The target is a DNA-binding protein, possibly a single domain of it.

Target sequence: MSTNHQTQVLTHLKTGKTLTQAEAIHHFDCYRLSAVVERLRKQGHDIVTHSEPNLNGKGTHARYELKEVQS

Starting minibinder sequence: SSEAERKVQREKTIAKIDKLQDALAKKEAKYAAKAKGSGGKARKRNEAKARASKDRILDLSEYKSLVHMSKISFSAADKVIHIAQDFYDTVDNQ

Structure prediction before any mutation:
């Protein structure tokens, strides 16, 4: 599963996993996570941005989560 | 390269991130203010631009932390910076 970054990110999020920009580079070589998330949001995916502490304890970064609302 | 050269490059990379985050914070504030004065489609567009600006500030914060701890290459950090800079340069025309 690796046709493009949008597909890779969406598939990852659909499994219930979350994602940060650093993780997107590590897993998918994707340097454009915020742009991918914007495209997914425009397509109707309910992606939430959470803030969480940086590893060095100074400041916060984004962690993205797909909220599944279909039942 | 030497330890001194890596320290200088780290400081330069962190300075680029700080400058870009300051610029993006102004964009976030601009679009948040526009959203408060907007309704309907214009409000949603302005809210999306504010959110997009904030997301990039947060992504850059992650990289600043990793650069400071030497846990990511300068090349990877520069790519993230370049992409966020392109967003900053174009968001007004989106």
């Amino acid at each position: 599963m690796s046709t493009n970054h949008q597909t890779q990110v969406l598939t990852h999020l659909k499994t219930g996993k979350t994602l940060t920009q650093a993780e997107a580079i590590h897993h998918f070589d994707c340097y454009r996570l915020s742009a991918v998330v914007e495209r997914l949001r425009k397509q109707g995916h309910d992606i939430v941005t959470h803030s969480e502490p940086n590893l060095n304890g100074k400041g916060t970064h984004a962690r993205y989560e797909l909220k599944e609302v279909q039942s | 390269s030497s330890e001194a050269e890596r320290k200088v490059q780290r400081e330069k990379t962190i300075a680029k991130i700080d400058k870009l985050q300051d610029a993006l914070a102004k964009k976030e504030a601009k679009y948040a203010a526009k959203a408060k004065g907007s309704g309907g489609k214009a409000r949603k567009r302005n809210e999306a631009k504010a959110r997009a600006s904030k997301d990039r500030i947060l992504d850059l914060s992650e990289y600043k932390s990793l650069v400071h701890m030497s846990k990511i290459s300068f090349s990877a950090a520069d790519k993230v910076i370049h992409i966020a800079q392109d967003f900053y340069d174009t968001v007004d025309n989106q």

All structures and binding changes here come from a computational model that predicts and assesses interfaces; none is measured.

## Step 1: S61H

The binder swap S61H is a predicted regression from the starting design, which remains the current lead. S61, on binder helix 2, hydrogen-bonds to target N54 through both its backbone and its side chain, and also to the backbone of target T60. With histidine, the model cannot place the binder reliably. The ring is probably too large for the close approach that serine allows.

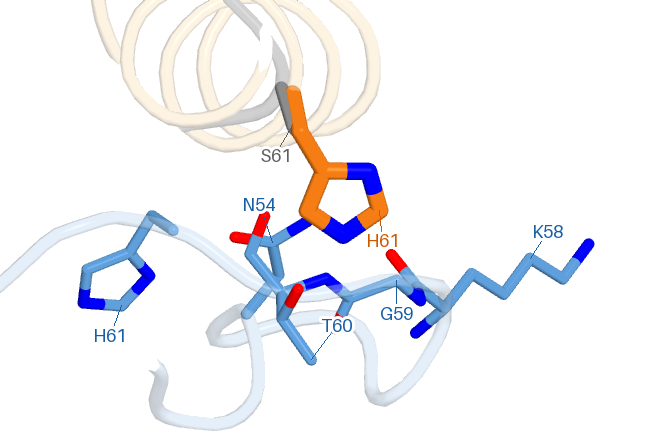
S61H, overlaid on the earlier design's pose near target N54 and T60, with the old side chain in gray, the new one in orange and target residues in blue. Each close-up shows one of several predicted models, with close polar atoms joined by dashes; the discussion ignores those that don't recur across predictions.

## Step 2: R51Q

For predicted binding, R51Q is strongly beneficial. Binder R51, on helix 2, lies against target R41, bringing two positive charges together. Q51 is neutral and hydrogen-bonds to target T49, while binder D59 gains a hydrogen bond to the backbone of target S34. Relief of the repulsion, together with these bonds, likely explains the gain. The swap is carried forward.

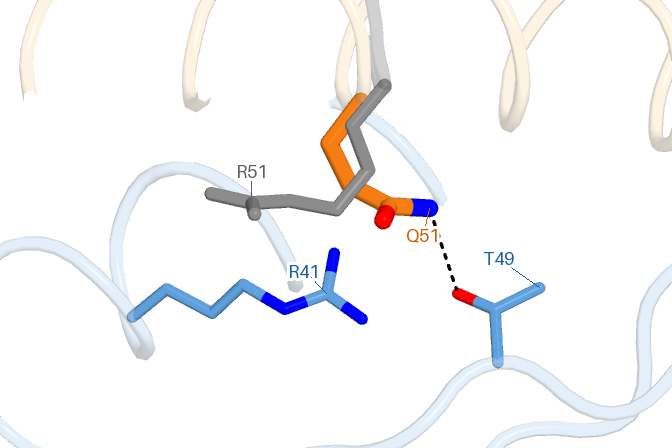
R51Q beside target R41 and T49.

## Step 3: L58F

For L58F, computed binding is far lower, and leucine stays. Binder L58, on helix 2, rests against target H61 and A62, whereas the phenylalanine variant yields no dependable complex. Both side chains are hydrophobic, so the size and rigidity of the ring are the likelier problem.

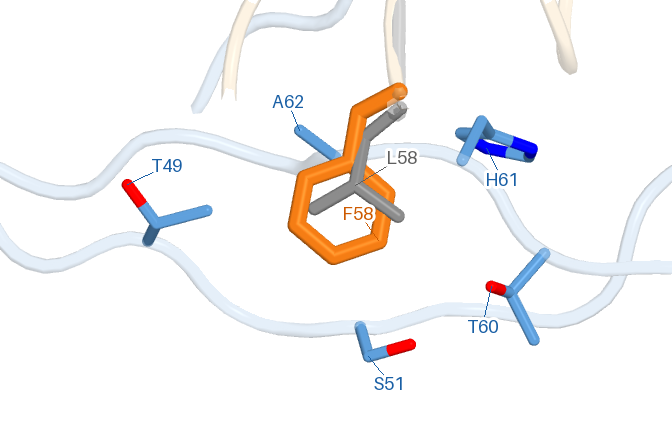
L58F with target T60, H61 and A62.

## Step 4: D55P

D55P is a large predicted regression from the current lead and is dropped. Binder D55 forms a salt bridge with target R41, hydrogen-bonds to target T49, and sits against target T49 and Y64. The variant's placement is uncertain. Proline removes the carboxylate and may also distort helix 2, and this swap cannot separate the two effects.

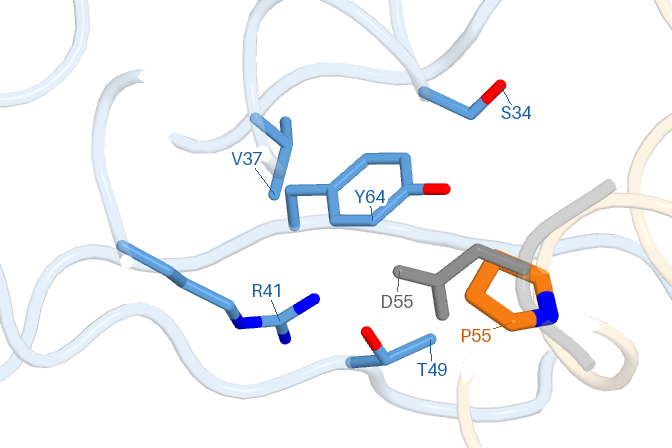
D55P among target R41, T49 and Y64.

## Step 5: Y63K

For modelled binding, Y63K is highly detrimental, so the current lead stands. Binder Y63, on helix 2, hydrogen-bonds to target Q21 and lies across target Q21 and I25. With lysine, no reliable arrangement emerges. A positive charge may be poorly tolerated on this partly nonpolar patch.

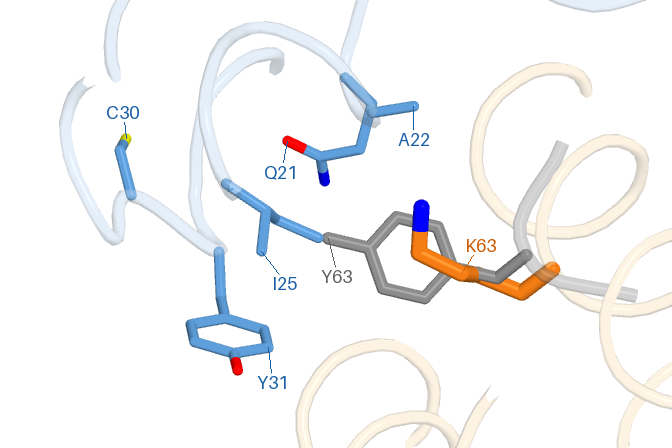
Y63K facing target Q21, A22 and I25.

## Step 6: I83G

For I83G, predicted binding is higher, and the variant becomes the current lead. Binder I83, on helix 3, contacts target Y31 and R32, while G83 only grazes R32. Lost contact does not itself explain a gain. One possibility is that a branched hydrophobic side chain is a poor neighbor for the charged arginine.

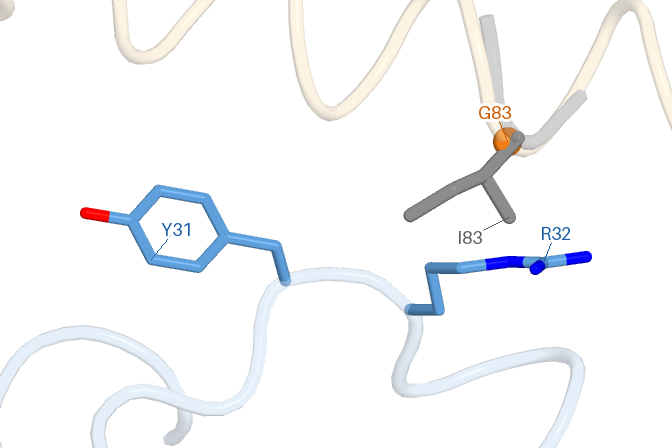
I83G next to target Y31 and R32.

## Step 7: D59N

D59N is a large computed regression from the current lead and is not kept. Binder D59, on helix 2, touches target Q21 and hydrogen-bonds to target Y64 and to both the side chain and backbone of target S34. The asparagine variant has no well-defined position on the target. Asparagine is similar in size but uncharged, with a donor in place of an acceptor oxygen, which suggests that this network needs the carboxylate.

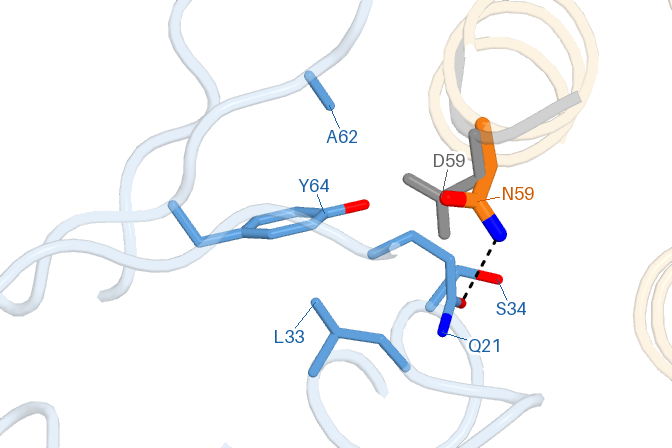
D59N with target Q21, S34 and Y64.

## Step 8: M69Y

For predicted binding, M69Y is strongly detrimental, and methionine is retained. Binder M69, on helix 2, lies along target loop residues L55 and N56, whereas Y69 only brushes N56. Binder S61 also loses its backbone hydrogen bond to target N54, and binder S65 loses contact with the same residue. The rigid ring appears to disturb the fit along this loop.

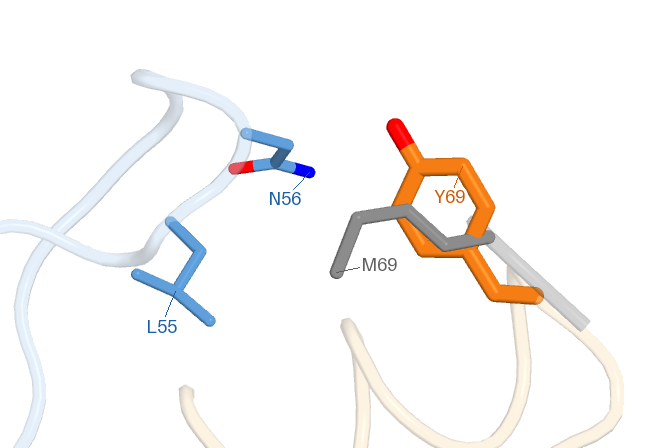
M69Y beside target L55 and N56.

## Step 9: L66I

For L66I, modelled binding is about steady, and the current lead is unchanged. Binder L66, on helix 2, has only marginal contact with target A22 and L55, and I66 with A22 alone. Elsewhere, binder H82 gains a hydrogen bond to target R32, while binder Q51, A52 and Y63 lose packing against target R41, E38 and Q21, respectively. A conservative swap at the interface edge plausibly has little net effect.

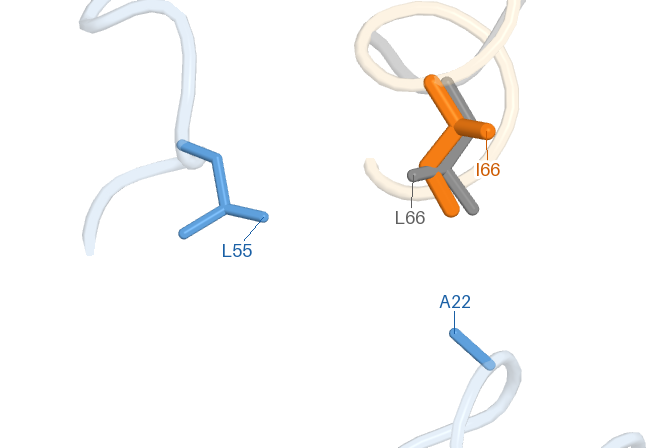
L66I near target A22 and L55.

## Step 10: G83D

G83D gives essentially no predicted change from the current lead, so glycine stays. Where binder G83 scarcely reaches target R32, D83 lies against it and forms a salt bridge. The cost of stripping water from the two charges may cancel the benefit of pairing them.

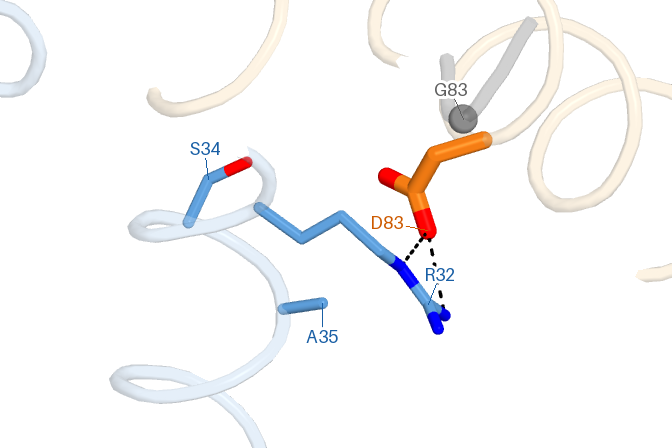
G83D with target R32, S34 and A35.

## Step 11: D59L

For computed binding, D59L is highly detrimental, and the swap is discarded. Leucine's side chain cannot make the hydrogen bonds that binder D59 forms with target S34 and Y64, and the model finds no trustworthy complex. Together with D59N, this suggests that filling the space is insufficient without the carboxylate.

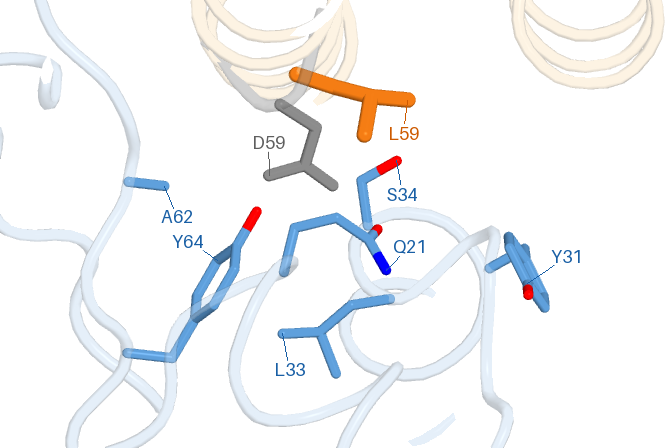
D59L among target Q21, S34 and Y64.

## Step 12: H82D

For H82D, predicted binding is higher, and the swap joins the current lead. Binder H82, on helix 3, has no consistent target contact, and D82 only just reaches target R32. Binder Y63 gains contact with target A22, while binder Q51, A52 and V80 lose packing against target R41, E38 and Y31, respectively. These contacts do not clearly account for the gain, though longer-range attraction between the aspartate and target R32 may contribute.

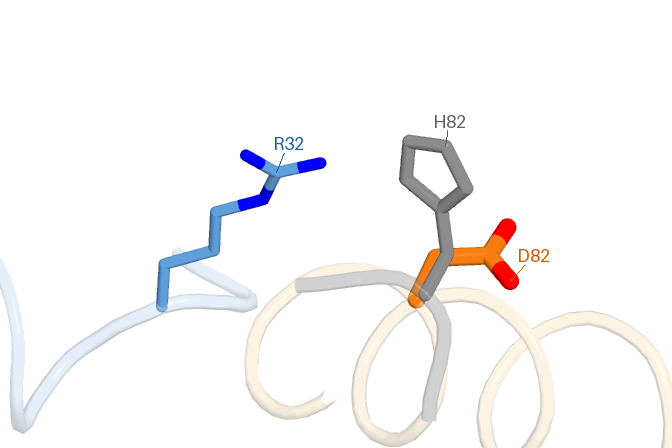
H82D near target R32.

## Step 13: M69Q

M69Q is a modelled regression from the current lead and is set aside. The contact of binder M69 with target L55 and N56 shrinks to a light touch on N56. Binder L58 gains contact with target T60, and binder A76 and V80 with target Y31, while binder Y63 loses target A22. As with M69Y, the loop seems better served by a flexible, nonpolar side chain.

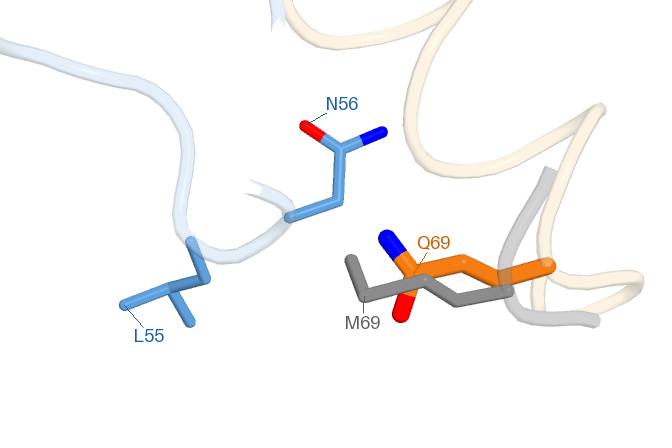
M69Q alongside target L55 and N56.

## Step 14: E62S

For predicted binding, E62S is strongly detrimental, and glutamate stays. Binder E62, on helix 2, hydrogen-bonds to target T20 and the backbone of target Q21 and A22, and rests on target A22 and H61. S62 keeps only faint contact with H61. Binder D59, Y63 and M69 also lose packing against target Q21, A22 and L55, respectively, although binder V80 gains target Y31. Serine probably lacks the reach and charge to engage the backbone amides at the start of the target helix.

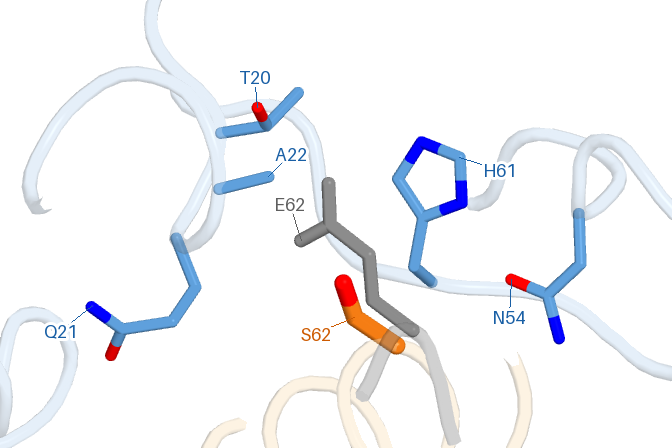
E62S with target T20, Q21, A22 and H61.

## Step 15: L58Q

For L58Q, computed binding is far lower, and the current lead stands. Binder Q58 keeps leucine's contacts with target H61 and A62 and adds hydrogen bonds to target S51 and T60, so the contacts alone do not explain the loss. Partly burying a polar amide may cost more than those bonds return. With L58F, this points to a need for a nonpolar side chain of moderate size.

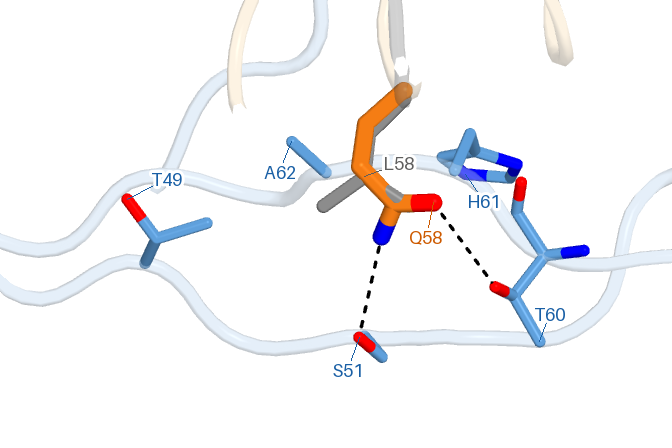
L58Q among target S51, T60, H61 and A62.

## Step 16: A76F

A76F is a large predicted regression from the current lead and is dropped. Binder A76, on helix 3, hardly meets target Y31, whereas F76 lies against it. Binder Q51, A52 and E62 gain contact with target R41, E38 and Q21, respectively. However, binder E62 loses its hydrogen bond to target T20, and binder Y63 and M69 lose packing against target A22 and N56. This ring may shift the binder at the expense of more valuable helix 2 contacts.

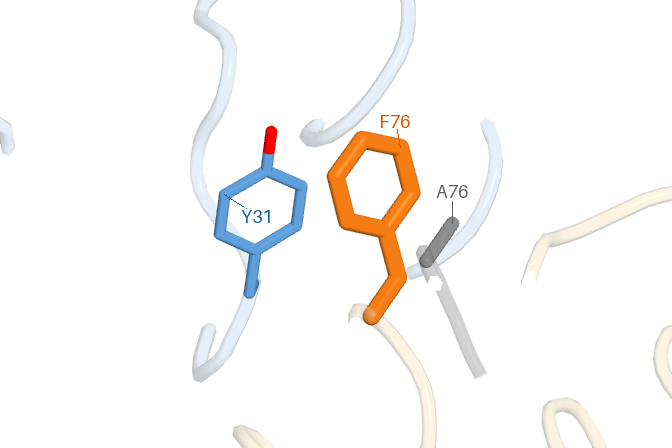
A76F beside target Y31.

## Step 17: Y63I

For modelled binding, Y63I is beneficial, and it is carried forward. Binder Y63 covers target Q21, A22 and I25, while I63 contacts only Q21. Binder D59 gains packing against target Y64, and binder V80 against target Y31. A compact nonpolar side chain may let these residues settle closer without introducing the charge that lysine brings.

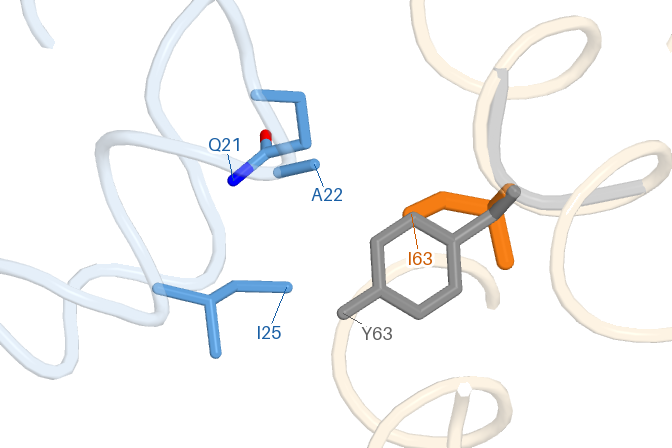
Y63I facing target Q21, A22 and I25.

## Step 18: A76W

For A76W, predicted binding is about steady, and alanine stays. Binder W76 rests on target I25 and Y31, where A76 only skims Y31, yet the added contact brings no clear benefit. Since the larger tryptophan is tolerated, bulk alone cannot explain A76F. The two swaps are also made with different residues at binder position 63, which limits the comparison.

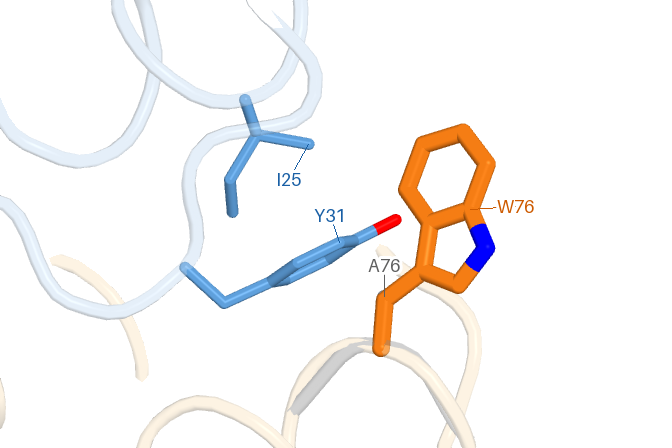
A76W with target I25 and Y31.

## Final design

The best design in the series carries R51Q, Y63I, H82D and I83G. Its predicted binding is far better than that of the starting design, and its interface is modelled with confidence.

Final sequence: SSEAERKVQREKTIAKIDKLQDALAKKEAKYAAKAKGSGGKARKRNEAKAQASKDRILDLSEIKSLVHMSKISFSAADKVIDGAQDFYDTVDNQ

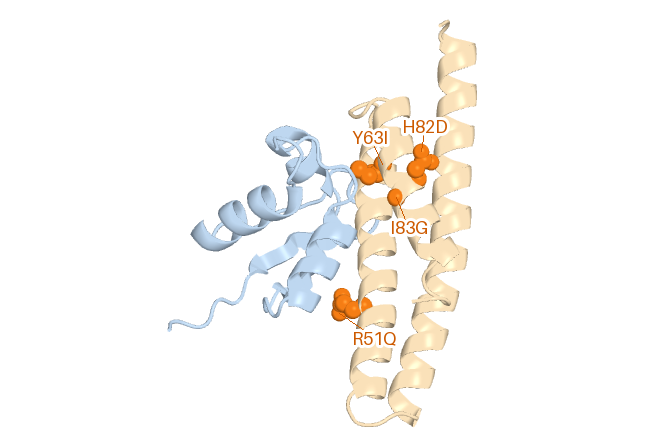
The final complex, with the target in pale blue, the binder in pale orange and the side chains that differ from the start as orange spheres.

## What the predictions favor

The predictions favor an interface carried by binder helix 2 and its acidic side chains: D55 for target R41 and T49, D59 for target S34 and Y64, and E62 for target T20 and the adjoining backbone. Around these, they favor neutral, polar Q51 near target R41 and small, hydrogen-bonding S61 at target N54. Nonpolar, nonaromatic side chains fare best at binder L58 against target H61 and A62, binder I63 against target Q21, and binder M69 along target L55 and N56.

On binder helix 3, near target Y31 and R32, the predictions favor aspartate at 82 and glycine or aspartate at 83, while alanine suffices at 76. In the final model, binder K79 and V80 also contact target Y31, and binder R56 and D86 form salt bridges with target E38 and R32, respectively, though no swap tests these positions.

The predictions disfavor replacing the binder's carboxylates at 55, 59 and 62. They also argue against positive charge at 51 or 63, aromatic rings at 58, 61 or 69, glutamine at 58 or 69, and phenylalanine at 76, at least alongside binder Y63. Added contacts alone are a poor guide to stronger predicted binding.